Engineer: The target is a CHAD domain-containing protein from a Saprospiraceae bacterium: MQTATIHQLKKELATQDRESLIKLCLRLARFKLENKELLTYLIFDAADEDRYIAMIKMELDTLVSAAKKPNIYYTKKSLRKTLRFLDKVIRFSGKKQTEIELRIHFIQQIKEKRIPIHRSKVLVNMLTTQFKKINVALEKVHEDLQYDYGVELAEISTNWK

The starting design is a 63-residue minibinder: MTQREKNKLVDRYVNKARKATIKALKKLGKALGVEKSLPHQKLQRATVSAFVRLAKRLKRALQ

In silico complex, binder last:
């Protein structure tokens, strides 16, 4: 059985009425939780990306604060879960500036909450990976933004012990 | 104080107020049994948008 191309799907969808298209979208949303979450972003959030970023930053603040545990094993486990959430919500947007904003905020929250990343090579590597992903995404945004975020990144790195 | 430092200060205070307001709205929505309703969810979104606009206006006013 062959999967239709995006172009073929577009042609067939264009022939369908509004009620049929709504039923198709709802079937996809029911099929997987991630589809329902993506549809929520597309319907309610995509038209105001700055609001989306602000809403996700509030969720990240909660998740990072809850991740600070006395035992580093549980801190690591909770931060990995937070990172899966971060990667997911970045994928819903697909915009490089959103990725940069949210990854920087994640790093800032880890610093501000004083999470002891130095006690785990896994956590140090996780943060190193975040800096690398930010730098890759920076290559794909306008020069003015590269400068501004570059200054912000330097400030985050300066007093981190 | 540089403009960059002023912008960070605005963001710090506005974001703090936004978090507190959304927390209160969620508590009220739970108490009334409507937290997950569409009207309440739209109210939360509108509230976040208002704080985003407030931060932008304050930054422009402090240039």
């Amino acid at each position: 059985m062959q999967t239709a191309t995006i172009h073929q799907l577009k042609k067939e969808l264009a022939t369908q009425d509004r009620e049929s298209l709504i039923k198709l979208c709802l079937r996809l949303a029911r099929f997987k939780l991630e589809n329902k979450e993506l549809l929520t972003y597309l319907i309610f959030d995509a038209a105001d990306e700055d609001r989306y970023i602000a809403m996700i930053k509030m969720e990240l603040d909660t998740l990072v604060s809850a991740a600070k545990k006395p035992n580093i094993y549980y801190t690591k486990k909770s931060l990995r879960k937070t990172l899966r959430f971060l990667d997911k919500v970045i994928r819903f947007s697909g915009k490089k500036q959103t990725e940069i904003e949210l990854r920087i905020h994640f790093i800032q929250q880890i610093k501000e909450k004083r999470i002891p990343i130095h006690r785990s090579k896994v956590l140090v590597n996780m943060l190193t990976t975040q800096f690398k992903k930010i730098n890759v995404a920076l290559e794909k945004v306008h020069e003015d933004l590269q400068y501004d975020y570059g200054v912000e990144l330097a400030e985050i790195s300066t007093n981190w012990k | 104080m540089t403009q960059r430092e002023k912008n960070k200060l605005v963001d710090r205070y506005v974001n703090k107020a936004r978090k507190a307001t959304i927390k209160a709205l969620k508590k009220l929505g739970k108490a009334l049994g409507v937290e997950k309703s569409l009207p309440h969810q739209k109210l939360q979104r509108a509230t976040v948008s208002a704080f985003v606009r407030l931060a932008k206006r304050l930054k422009r006013a402090l240039q």

Where do they meet?

Analyst: Every structure and binding effect here is computed, not measured. The site is mostly helical and rich in acids, with nonpolar surface at target Phe44, Met55, Met58 and Val151. The binder's first helix reaches target Met58, Asp61, Val151 and Glu155, while its second lies along the stretch from target Phe44 to Met55.

Engineer: So if I introduce Leu38Ile, does binding go down?

Analyst: Yes, predicted binding drops sharply. Binder Leu38 rests against target Phe44, whereas Ile38 meets target Leu145 and Asp148 in a different binding arrangement. Branching nearer the backbone may spoil the original fit. The starting design remains the running best.

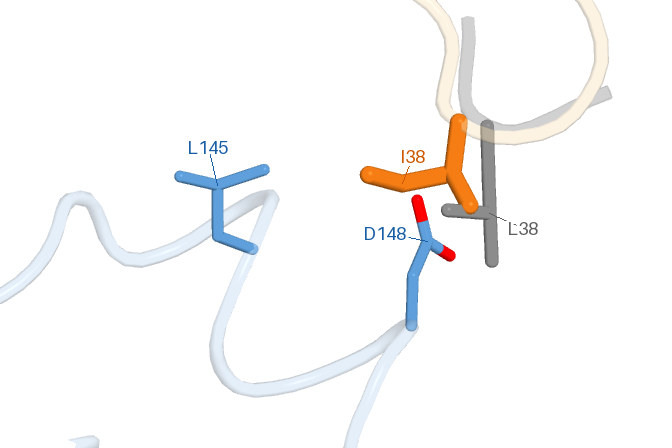
Leu38Ile near target Leu145 and Asp148, with the old binder overlaid on the new pose, the old side chain gray, the new one orange and target residues blue. In every panel, a dashed line is a polar contact in that particular model; some don't hold up in repeat predictions, and the text doesn't count them.

Engineer: Quick sanity check on Arg18Met/Arg45Tyr: gain, loss, or wash?

Analyst: A predicted loss. Binder position 18 still touches target Met58. Tyr45 keeps arginine's contacts with target Phe44, Arg51 and Met55 but loses the salt bridge to Asp45. That may be the cost, though this mutant cannot separate the two changes.

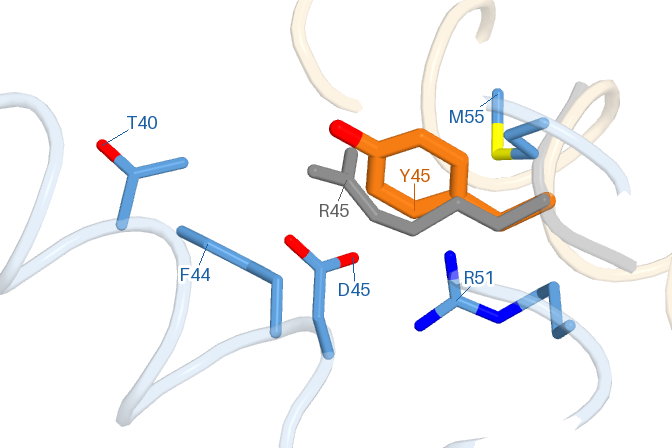
Arg45Tyr with target Phe44, Asp45, Arg51 and Met55.

Engineer: True or false: Val48Ala strengthens binding to the target.

Analyst: False; modelled binding gets much weaker. Binder Val48 nestles against target Arg51 and Met55, and with alanine the binder has no reliable placement. A lone methyl group probably leaves that space underfilled.

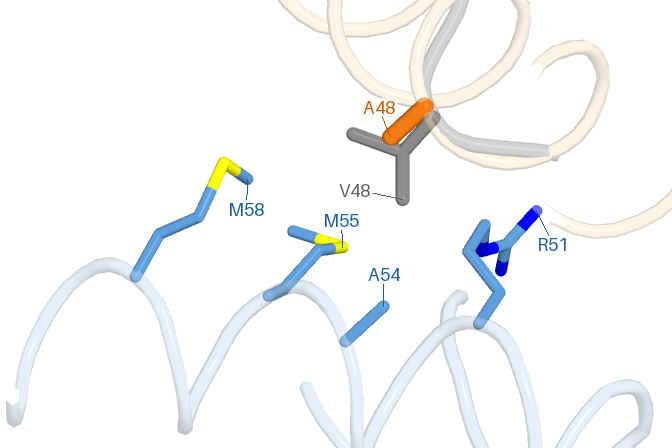
Val48Ala overlaid on the earlier pose, near target Arg51 and Met55.

Engineer: Judge the Lys8Arg/Ser49Asp mutant: does binding drop?

Analyst: Yes, it is predicted to drop steeply. Binder Lys8 forms a salt bridge with target Glu155, and Ser49 hydrogen-bonds to target Asp48. The mutant's position is uncertain. Aspartate could repel Asp48, but either change may be responsible.

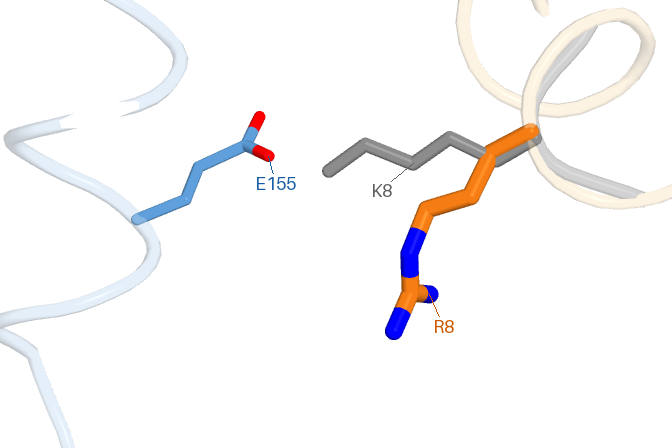
Lys8Arg overlaid on the earlier pose, near target Glu155.

Engineer: Is Lys8Tyr worth pursuing for binding?

Analyst: No, it is expected to bind worse. The bridge to target Glu155 disappears and the binder sits differently, with Tyr8 touching target Ala54, Lys57, Met58 and Asp61 and hydrogen-bonding to that aspartate. These contacts apparently fail to make up for the original arrangement.

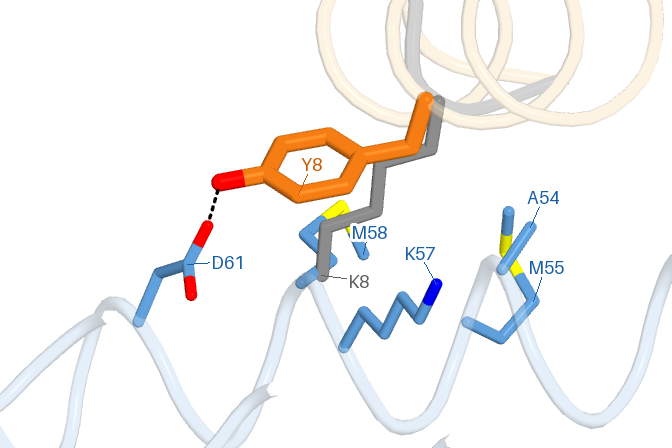
Lys8Tyr near target Ala54, Lys57, Met58 and Asp61, with the old binder overlaid on the new pose.

Engineer: If I introduce Lys8Pro, does binding go down?

Analyst: Yes, computed binding falls a long way, and no dependable complex emerges. Proline cannot replace lysine's charge opposite target Glu155. Lacking a backbone amide hydrogen, it may also disrupt the binder's first helix.

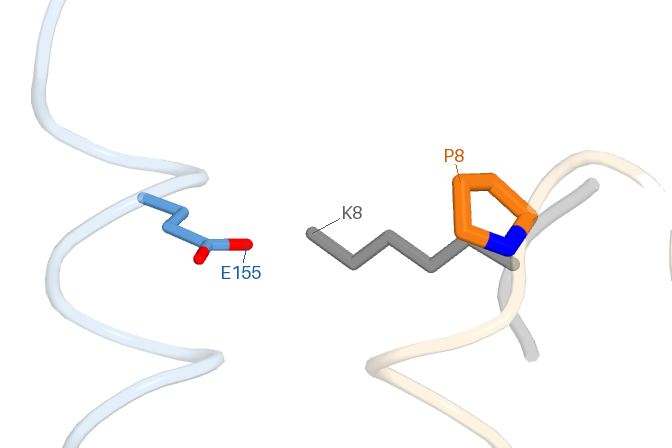
Lys8Pro overlaid on the earlier pose, near target Glu155.

Engineer: Quick check on Leu38Ala: gain, loss, or wash?

Analyst: A large predicted loss, with the binder's placement unresolved. Leucine offers nonpolar surface to the ring of target Phe44, and alanine is probably too short to reach it.

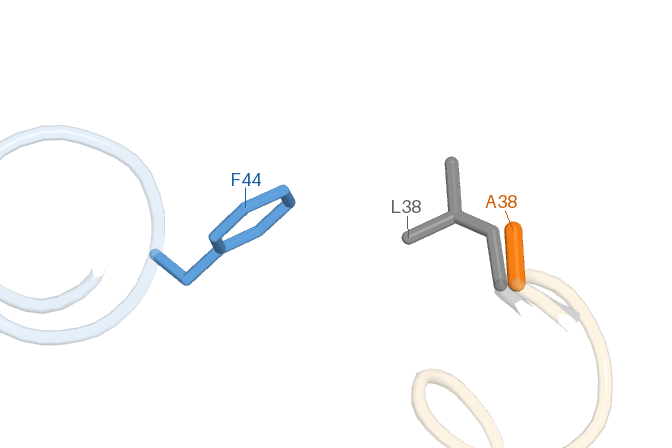
Leu38Ala overlaid on the earlier pose, near target Phe44.

Engineer: True or false: Arg4Gly strengthens binding.

Analyst: False; predicted binding is far weaker. Binder Arg4 lies against target Val151 and pairs with Glu155, while the mutant has no convincing docked position. Glycine removes the side chain behind both contacts, and its flexibility may fray the helix.

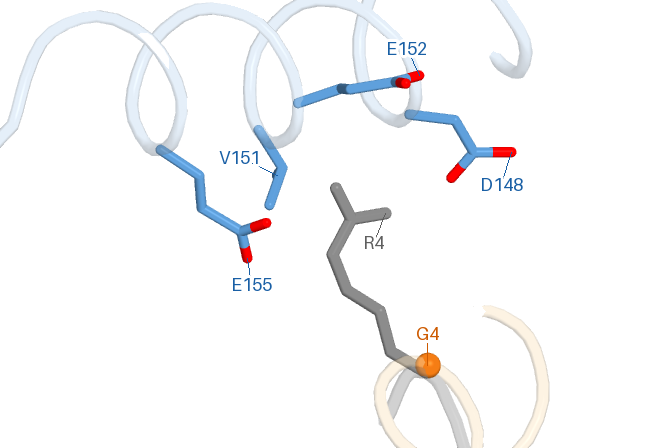
Arg4Gly overlaid on the earlier pose, near target Val151 and Glu155.

Engineer: Judge Arg45His: does binding drop?

Analyst: Yes, modelled binding drops heavily, leaving no trustworthy contacts to compare. Histidine is shorter than arginine and mostly neutral, so it probably cannot both span target Phe44, Arg51 and Met55 and pair with Asp45.

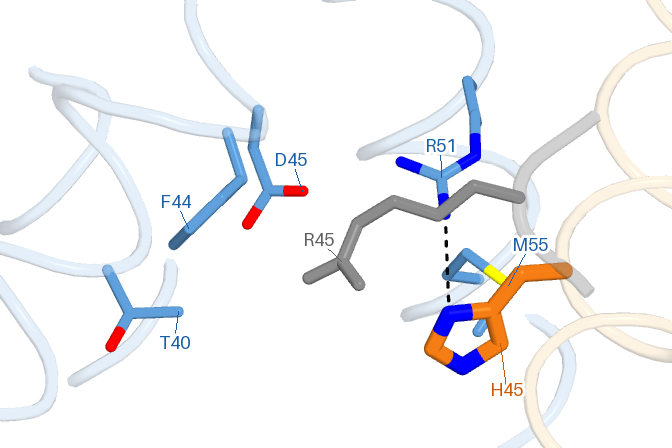
Arg45His with target Phe44, Asp45, Arg51 and Met55.

Engineer: Is Lys8Arg/Leu38Val worth pursuing?

Analyst: No, it is predicted to bind much worse, with no settled placement. Arginine keeps the charge facing target Glu155 but alters its geometry, while valine shortens the side chain facing target Phe44. The other position 38 mutants make valine a suspect, though neither change is isolated.

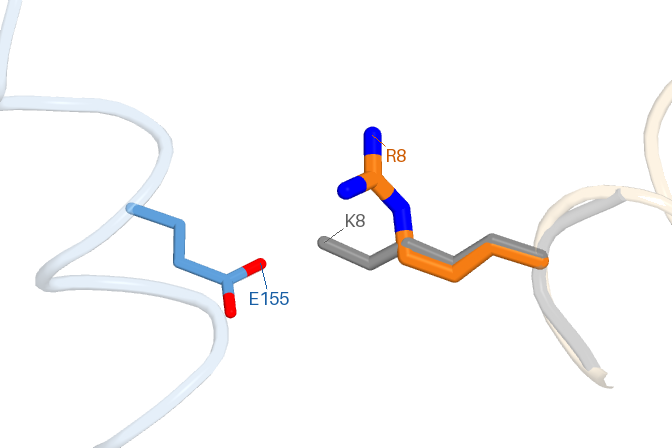
Lys8Arg overlaid on the earlier pose, beside target Glu155.

Engineer: So if I introduce Lys56Gln, does binding go down?

Analyst: Yes, sharply in the prediction. Binder Lys56 forms a salt bridge with target Asp50, whereas neutral Gln56 touches target Met58 in a rearranged complex. The charge pair may help position the second helix.

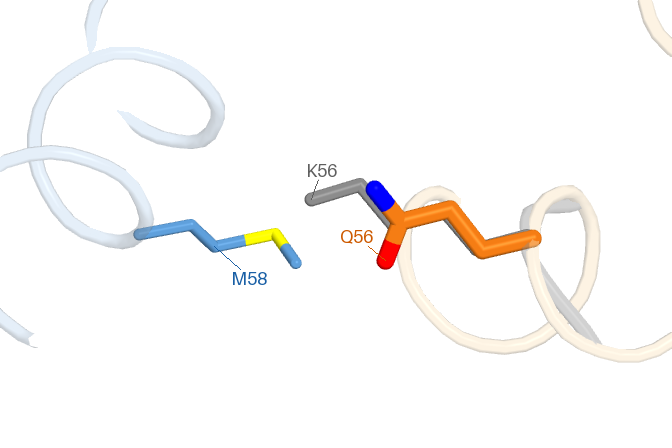
Lys56Gln near target Met58, with the old binder overlaid on the new pose.

Engineer: Sanity check on Glu35Thr: gain, loss, or wash?

Analyst: A computed loss. This binder loop position has no consistent contact with the target before or after, so the contacts do not explain it.

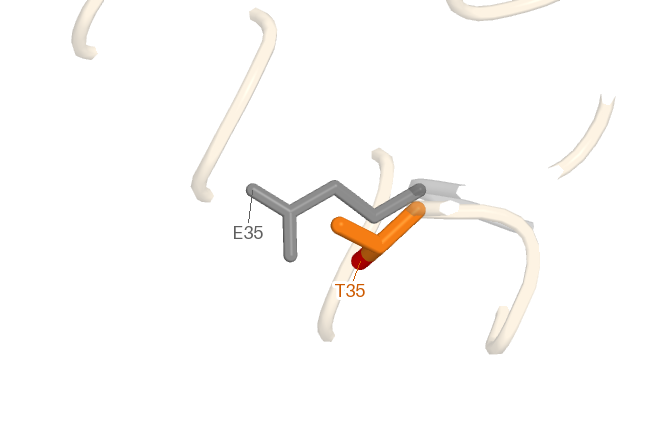
Glu35Thr, with no target residue close enough to draw.

Engineer: True or false: Lys56Arg strengthens binding.

Analyst: False; expected binding is much weaker, and the binder cannot be placed reliably. Positive charge is retained, so pairing with target Asp50 may also depend on lysine's length or compact tip.

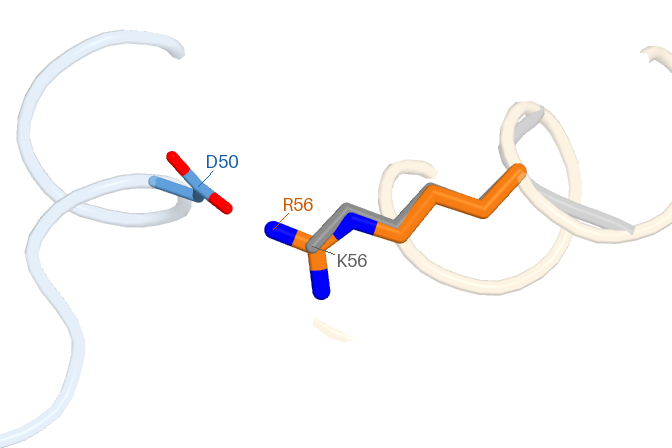
Lys56Arg overlaid on the earlier pose, near target Asp50.

Engineer: Judge Thr2Ser/Tyr13Ile: does binding drop?

Analyst: No, predicted binding climbs, and this becomes the running best. Neither binder position 2, in a loop, nor 13, in the first helix, steadily touches the target before or after. Elsewhere, binder Val52 loses its contact with target Asp50. The contacts leave the gain unexplained, and neither change can take sole credit. Both carry forward.

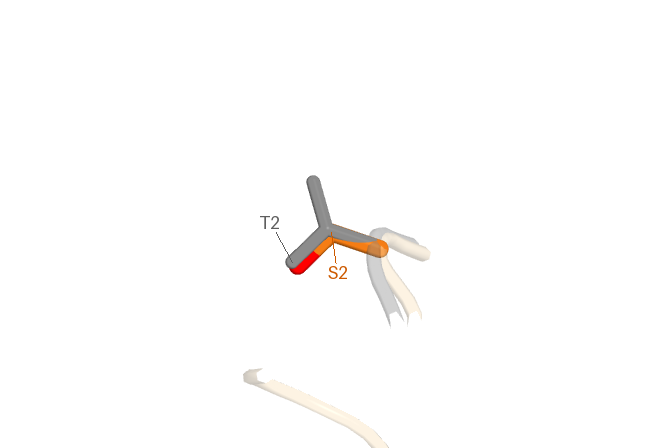
Thr2Ser, with no target residue close enough to draw.

Engineer: Is adding Arg45Ser/Lys56Pro worth pursuing?

Analyst: No, modelled binding is far worse than the running best's, with no clear docking arrangement. The changes remove the side chains that bridge to target Asp45 and Asp50, and proline may distort the second helix. Their separate costs are unknown.

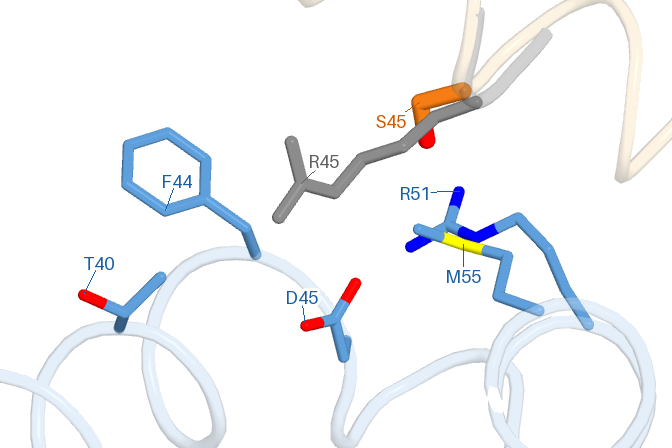
Arg45Ser overlaid on the earlier pose, near target Phe44, Asp45, Arg51 and Met55.

Engineer: If I introduce Val48Ala/Lys56Ala, does binding go down?

Analyst: Yes, predicted binding plunges, and the placement becomes uncertain. The mutant gives up bulk against target Arg51 and Met55 and charge opposite Asp50. Both losses plausibly matter, given the single changes at these positions.

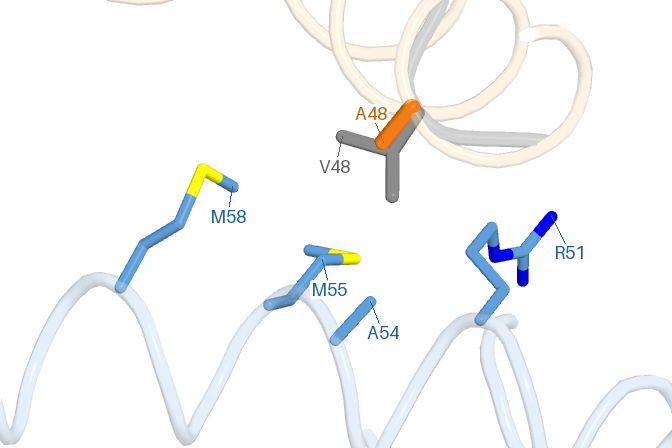
Val48Ala overlaid on the earlier pose, beside target Arg51 and Met55.

Engineer: Quick check on Arg18Met: gain, loss, or wash?

Analyst: A predicted gain, making this the running best. Both side chains touch target Met58 from the binder's first helix. Arginine has no salt bridge there, so flexible, nonpolar methionine may suit that neighbour better. This also points to Arg45Tyr as the liability in Arg18Met/Arg45Tyr, although the backgrounds differ.

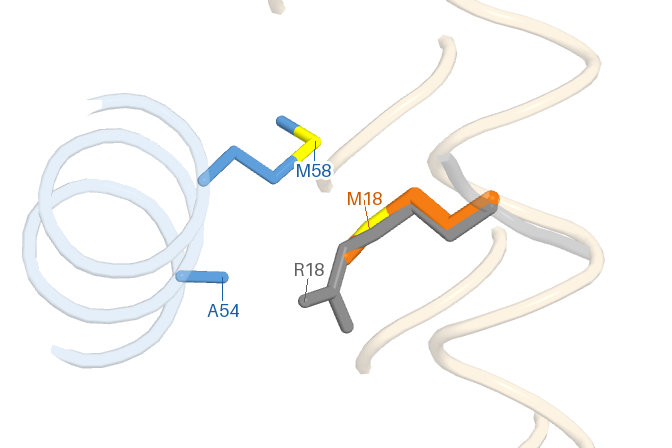
Arg18Met with target Ala54 and Met58.

Engineer: Which design comes out best overall?

Analyst: The one carrying Thr2Ser/Tyr13Ile/Arg18Met, which has a confidently modelled interface and is predicted to bind far better than the start: MSQREKNKLVDRIVNKAMKATIKALKKLGKALGVEKSLPHQKLQRATVSAFVRLAKRLKRALQ

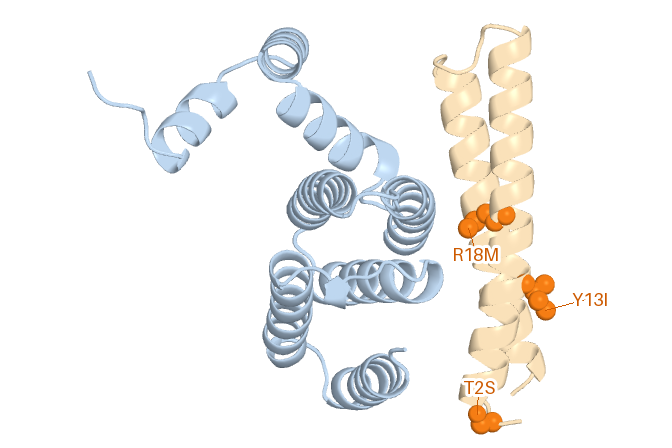
The final complex, with the target pale blue, the binder pale orange and side chains that differ from the start as orange spheres.

Engineer: What does this target want from a binder?

Analyst: The predictions favor positive side chains facing its acids: binder Arg4 and Lys8 at target Glu155, Arg45 at target Asp45, and Lys56 at target Asp50. They also favor well-fitted nonpolar contacts: binder Leu38 on target Phe44, Val48 against target Arg51 and Met55, and Met18 on target Met58. Binder Lys19, Ile22 and Ser49 make contacts too, but none is changed alone, so their importance is uncertain. Away from the interface, the predictions favor keeping binder Glu35 and the Ser2 and Ile13 pair.

They argue against removing salt bridges, shrinking the nonpolar anchors, or putting proline or glycine at helical contact positions. Even Leu38Ile and Lys56Arg fare badly, so shape appears to matter alongside charge and hydrophobicity.